The surface that the binder covers is formed by two helices and the neighbouring strands of its target, a RelE/ParE family toxin from a type II toxin-antitoxin system of Alphaproteobacteria. The binder is a 76-residue minibinder. All structures and binding outcomes described here come from computation, not measurement.

Target sequence: MKVRFSRQARADLAEITAVISRDNPRRAETYTDELEAACTGLSDTPEAFQVFRRRNGQEIRRRPYGNYVILYRINGRHVDILRIIHGARNYQRLFPPPA

Starting binder sequence: QKKKDDDDDDDDWIDLSEFRKIFKKHPELKPEIRRAIKSAGNPREAIRAIKRIFKQYGLPPSDQAADFIFVLLKAA

Each variant is made from, and compared with, the best design so far, called the template.

## Variant 1: Trp13Thr + Ile14Val

The paired change Trp13Thr + Ile14Val is expected to hurt greatly, and the binder can no longer be placed reliably. In the template, loop residue Trp13 lies against the target's Arg4, Phe5, Ser6 and Asp80, while Ile14 touches target Arg10 and forms a backbone hydrogen bond with Phe5. Both replacements are smaller and may cover less surface, but their effects cannot be separated.

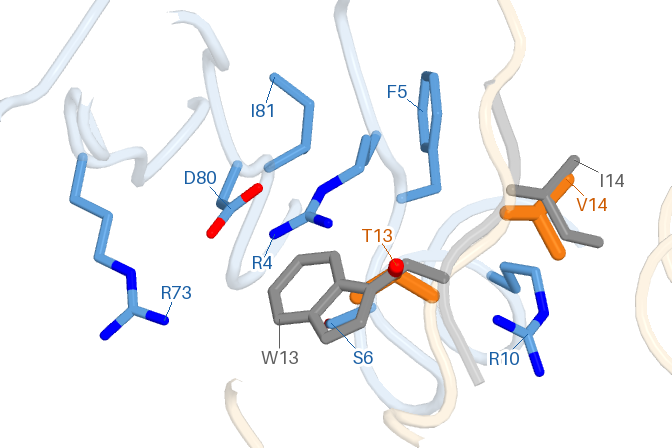
Trp13Thr + Ile14Val near target Arg4, Phe5, Ser6, Arg10 and Asp80, with old side chains gray, new ones orange and target residues blue. Only one of the repeated predictions is pictured each time, with dashes for its possible hydrogen bonds; only those that persist from model to model count as bonds in the text.

## Variant 2: Asp12Thr + Arg34Met

By the score, Asp12Thr + Arg34Met is far inferior, with no dependable model of the complex. The binder's loop residue Asp12 normally forms salt bridges with target Arg7 and Arg10, and Arg34, in helix 2, forms one with target Glu29. Neutral replacements cannot keep these pairings, and either loss could be responsible.

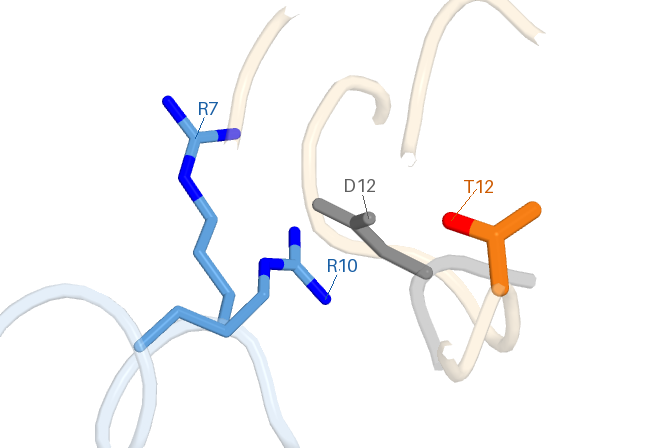
Asp12Thr beside target Arg7 and Arg10.

## Variant 3: Trp13Glu

Trp13Glu is expected to hurt severely, leaving the binding position uncertain. Glutamate cannot reproduce the broad ring that rests on target residues 4 to 6, and it brings a negative charge near target Asp80. This single change suggests that the tryptophan is an anchor.

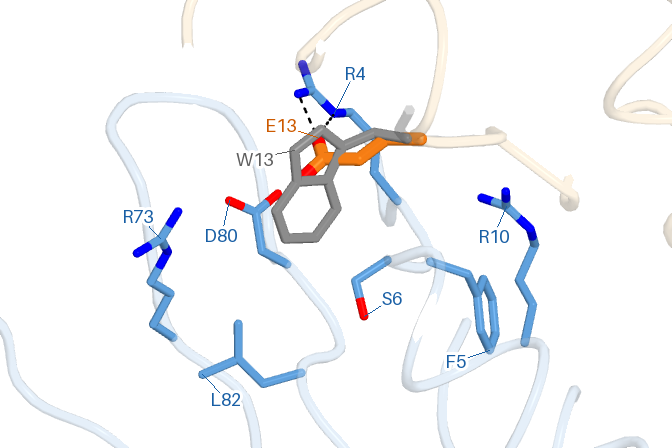
Trp13Glu among target Arg4, Phe5, Ser6, Arg73 and Asp80.

## Variant 4: Trp13Tyr + Phe68Asp

The combination Trp13Tyr + Phe68Asp is far inferior by the score and yields no trustworthy complex. Tyrosine keeps an aromatic ring in the binder's loop, whereas aspartate removes the helix 4 ring that rests against target Arg10 and Leu13. This variant alone cannot apportion the damage.

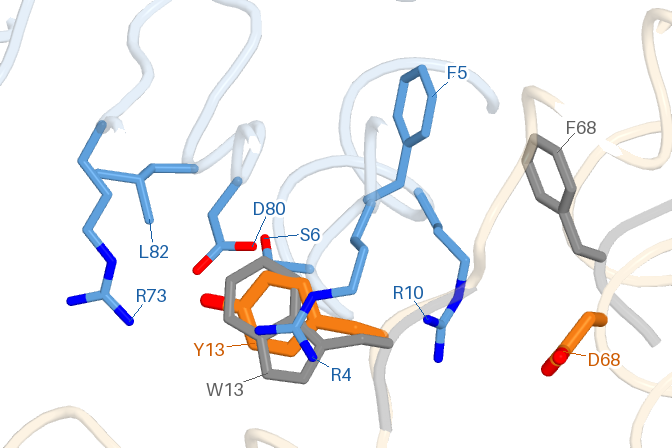
Trp13Tyr + Phe68Asp, with target Arg4, Phe5, Ser6, Arg10 and Asp80.

## Variant 5: Arg20Leu

Arg20Leu is expected to hurt. From helix 1, the arginine forms salt bridges with target Asp33 and Glu36 and lies along Glu36 and Ala37, but leucine touches only Thr40. The binder's Lys30 picks up a salt bridge with Asp33, apparently too little to replace an arginine that serves two acids.

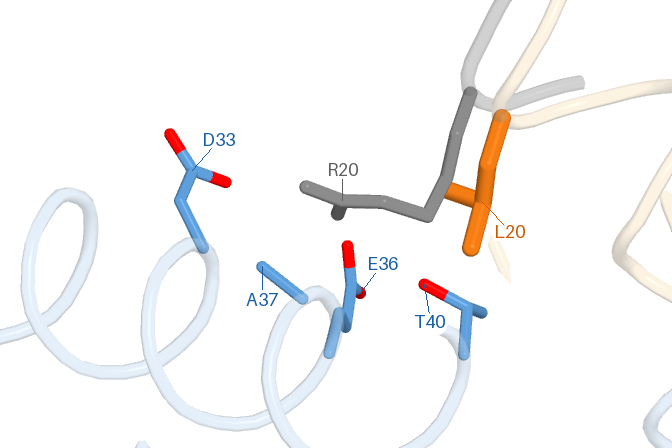
Arg20Leu facing target Asp33, Glu36, Ala37 and Thr40.

## Variant 6: Leu16Ser

A large loss by the score follows Leu16Ser, and the binder's placement becomes unreliable. Leu16, in helix 1, nestles against the ring of target Phe5. Serine is probably too small and polar to maintain that hydrophobic contact.

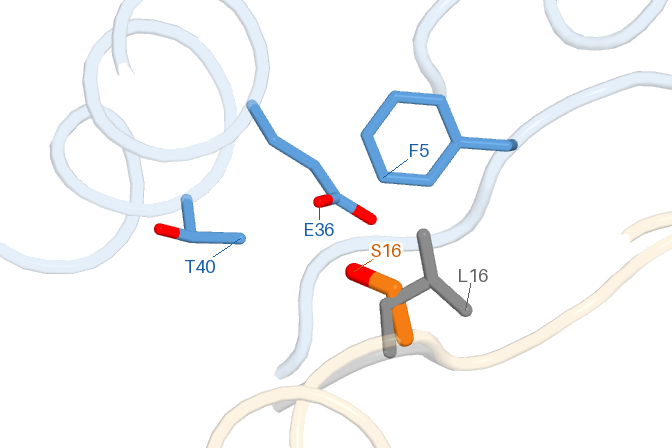
Leu16Ser near target Phe5, Glu36 and Thr40.

## Variant 7: Arg34Asp

Arg34Asp is expected to hurt badly, and no credible binding arrangement emerges. The binder's salt bridge to target Glu29 cannot survive this reversal of charge, and the two acids would probably repel each other.

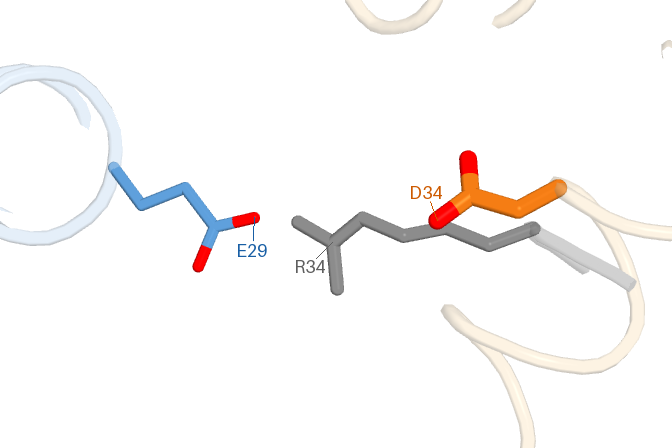
Arg34Asp opposite target Glu29.

## Variant 8: Asp15Ser + Arg20Glu

With Asp15Ser + Arg20Glu, the design is far inferior by the score and its docking is uncertain. The binder's loop residue Asp15 only grazes target Lys2, Val3 and Arg4, whereas Glu20 would confront the acidic target pair Asp33 and Glu36. The charge reversal is the likelier cause, given Arg20Leu, but it is not isolated here.

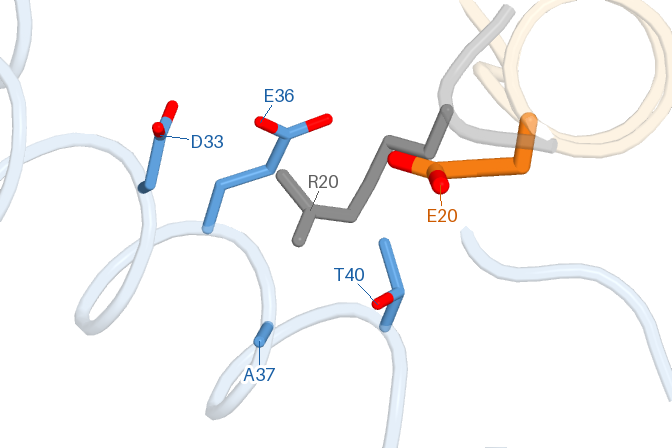
Arg20Glu facing target Asp33, Glu36, Ala37 and Thr40.

## Variant 9: Phe68Asp

On its own, Phe68Asp is expected to hurt greatly, again without a reliable complex. Although target Arg10 is nearby, an acid seems a poor substitute for a ring lying against that arginine and Leu13. This change could account for all of variant 4's loss, so the effect of Trp13Tyr remains unknown.

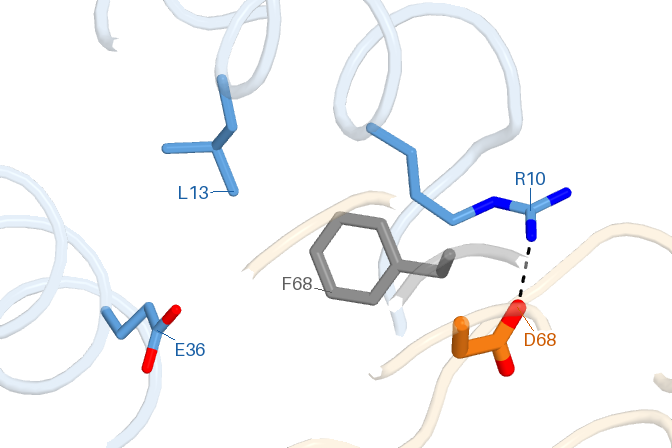
Phe68Asp near target Arg10, Leu13 and Glu36.

## Variant 10: Leu16Met

Leu16Met is inferior by the score. Methionine keeps the contact with target Phe5 and adds a backbone hydrogen bond to Val3, while the binder's Leu72 gains contact with target Leu13. These contacts do not explain the decline, though leucine's branched shape may simply fit better.

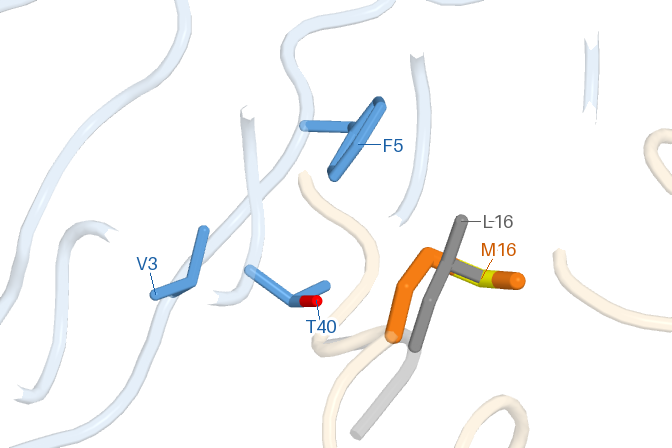
Leu16Met beside target Val3, Phe5 and Thr40.

## Variant 11: Ala76Gln

Ala76Gln is expected to help. The binder's last residue keeps its backbone hydrogen bond to target Ser21 and its contact with Glu29, and now also reaches target Thr17. Elsewhere, the binder's Lys30 gains a salt bridge with Glu29. The longer side chain probably makes fuller use of this polar patch, and the variant becomes the template.

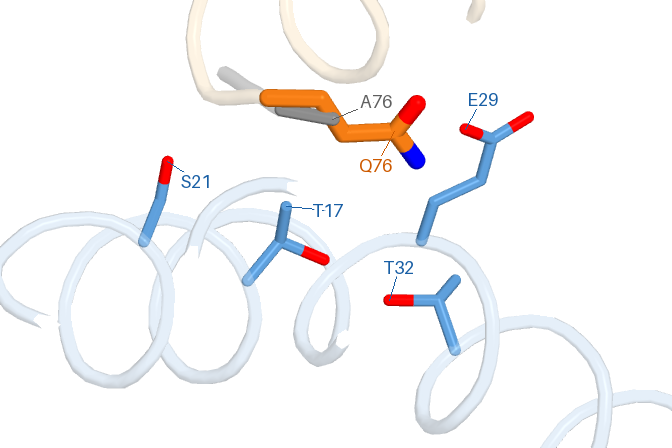
Ala76Gln among target Thr17, Ser21, Glu29 and Thr32.

## Variant 12: Arg34Tyr

By the score, Arg34Tyr is inferior to the new template. The salt bridge to target Glu29 disappears, and tyrosine finds no lasting contact in its place. The binder's Asp12 also loses its salt bridge with target Arg7. Together with Arg34Asp, this suggests that position 34 is best left positively charged.

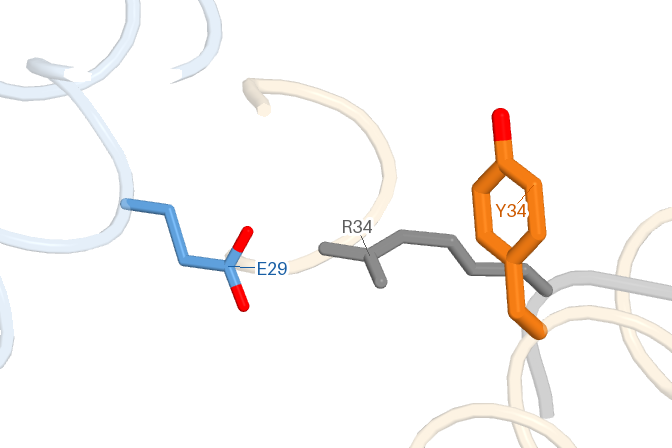
Arg34Tyr opposite target Glu29.

## Variant 13: Ser17Thr

Ser17Thr leaves the design about level by the score. Either side chain at this helix 1 position merely brushes target Thr40, so the extra methyl group probably has little to engage. The template keeps serine.

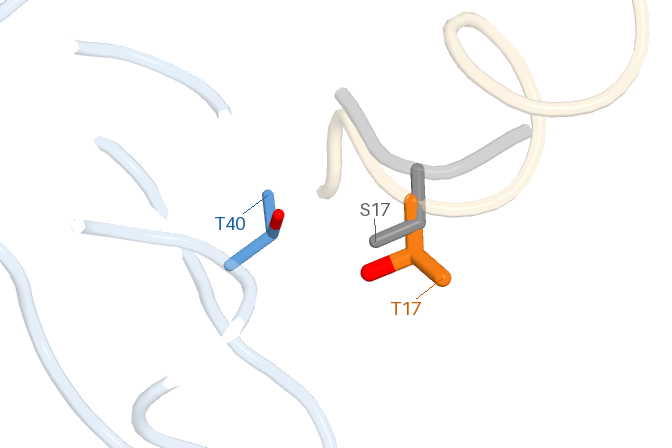
Ser17Thr beside target Thr40.

## Variant 14: Asp67Glu + Leu72Ile

Together, Asp67Glu + Leu72Ile are expected to help, and both helix 4 changes enter the template. Position 67 has no persistent target contact before or after. Leu72 touches target Thr17 and Thr32, whereas Ile72 settles against target Leu13 and Ala14. Target Thr17 gains a hydrogen bond from the binder's Gln76 and loses contact with its Ala75. A better nonpolar fit at position 72 is plausible, but neither change is tested alone.

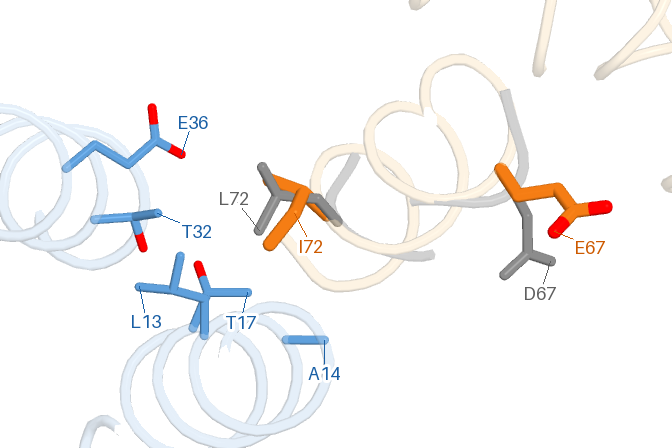
Asp67Glu + Leu72Ile, with target Leu13, Ala14, Thr17, Thr32 and Glu36.

## Variant 15: Ile14Lys

Ile14Lys is far inferior by the score, and the model cannot seat the binder with confidence. In the template, Ile14 pairs its backbone with target Phe5 and rests against Arg10. Lysine could in principle make the same backbone bond, so the loss probably comes from exchanging a branched, nonpolar side chain for a flexible, charged one.

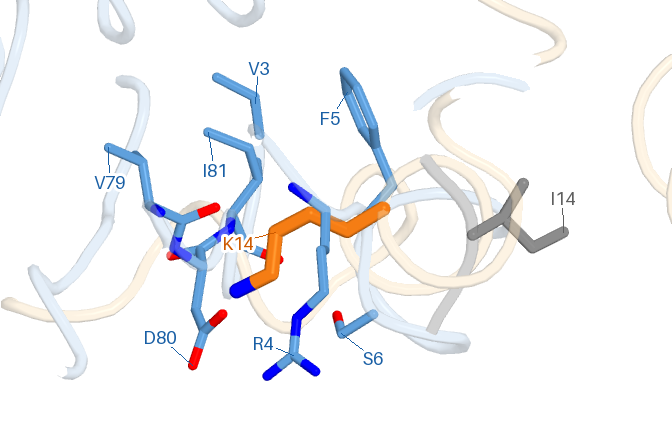
Ile14Lys laid onto the earlier design's pose, near target Val3, Arg4, Phe5 and Ser6.

## Variant 16: Phe68Tyr

The change Phe68Tyr is expected to help and is carried into the template. The ring retains its contacts with target Arg10 and Leu13, and the residue now also touches Glu36 and forms a hydrogen bond with it. Unlike aspartate, tyrosine adds a polar group while preserving the aromatic surface, which probably explains their opposite outcomes.

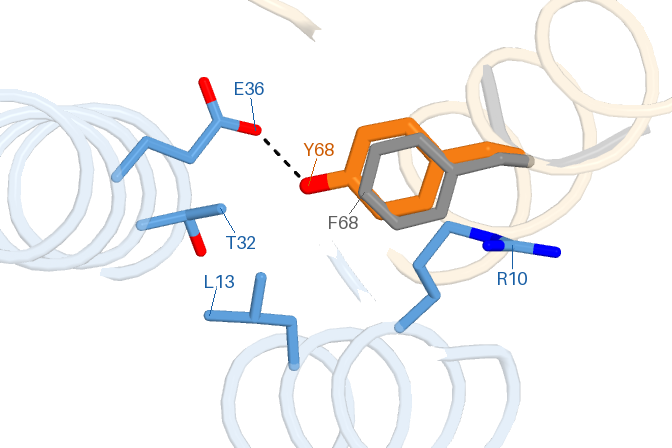
Phe68Tyr among target Arg10, Leu13, Thr32 and Glu36.

## Variant 17: Ile14Asp

Ile14Asp is expected to hurt severely. Aspartate lies against target Lys2 and Arg4, and both the backbone bond to Phe5 and the contact with Arg10 are gone. Since either charge fares poorly here, the binder's loop seems to need a nonpolar residue to hold its place along the target strand.

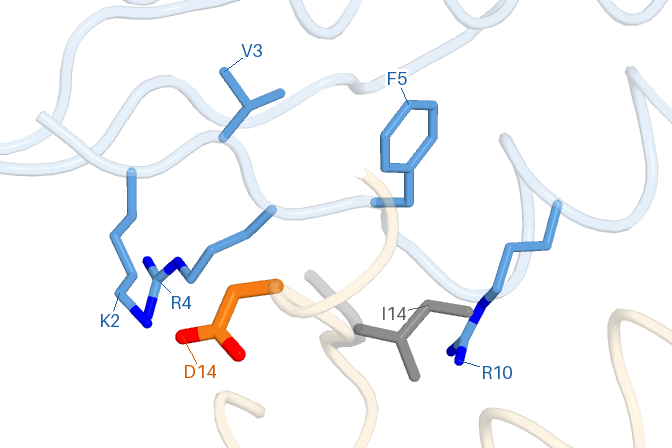
Ile14Asp near target Lys2, Arg4, Phe5 and Arg10.

## Variant 18: Asp15Leu + Lys30Ser

The pair Asp15Leu + Lys30Ser is far inferior by the score, with no convincing placement. In the template, the binder's Asp15 only skims target Lys2 and Val3, and Lys30, in helix 2, only skims Glu29. Such light contacts do not explain so large a loss, and neither change can be singled out.

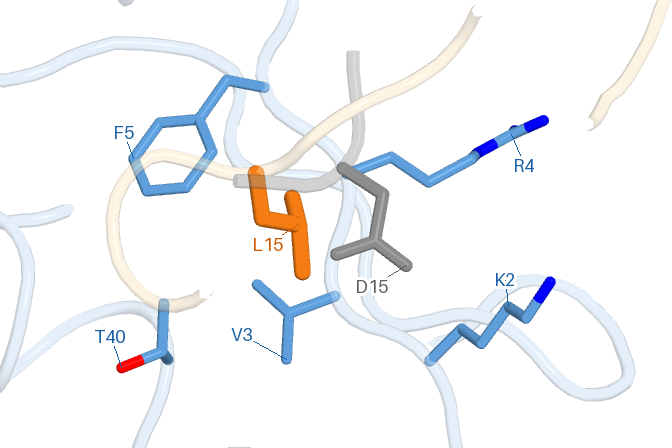
Asp15Leu laid onto the earlier design's pose, near target Lys2, Val3, Arg4 and Phe5.

## What this target wants from a binder

The best design overall is variant 16, which carries Asp67Glu + Phe68Tyr + Leu72Ile + Ala76Gln. It is far superior to the starting design by the score, and its interface is predicted with confidence.

Final binder sequence: QKKKDDDDDDDDWIDLSEFRKIFKKHPELKPEIRRAIKSAGNPREAIRAIKRIFKQYGLPPSDQAAEYIFVILKAQ

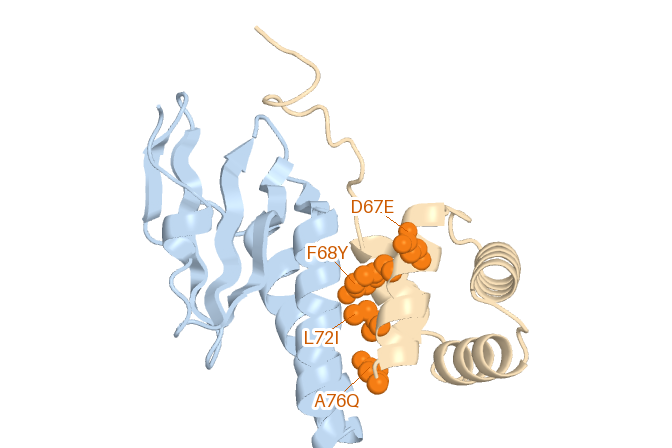
The final complex, with the target pale blue, the binder pale orange and the side chains that differ from the start as orange spheres.

Along the target's first strand, the predictions favor a large ring at binder position 13 and branched, nonpolar residues at 14 and 16. Trp13 covers target Arg4, Phe5, Ser6 and Asp80, Ile14 pairs its backbone with Phe5, and Leu16 rests against the Phe5 ring.

Around these anchors, they favor complementary charges: binder Arg20 opposite target Asp33 and Glu36, and Arg34 opposite Glu29. Binder Asp12 pairs with target Arg10, although its contribution is never tested alone.

On the target's helices, the favored residues are binder Tyr68, which combines ring contact with a hydrogen bond to Glu36, and Gln76, which reaches Thr17 and Ser21. Between them, binder Ile72 lies against target Leu13, Ala14 and Thr32, with the caveat that it enters together with Glu67.

The predictions argue against acids at binder positions 13 and 68, either charge at 14, serine or methionine at 16, and loss of the arginines at 20 and 34. Both variants that alter the binder's Asp15 also fare badly, each with a second change, so even lightly touching residues call for caution.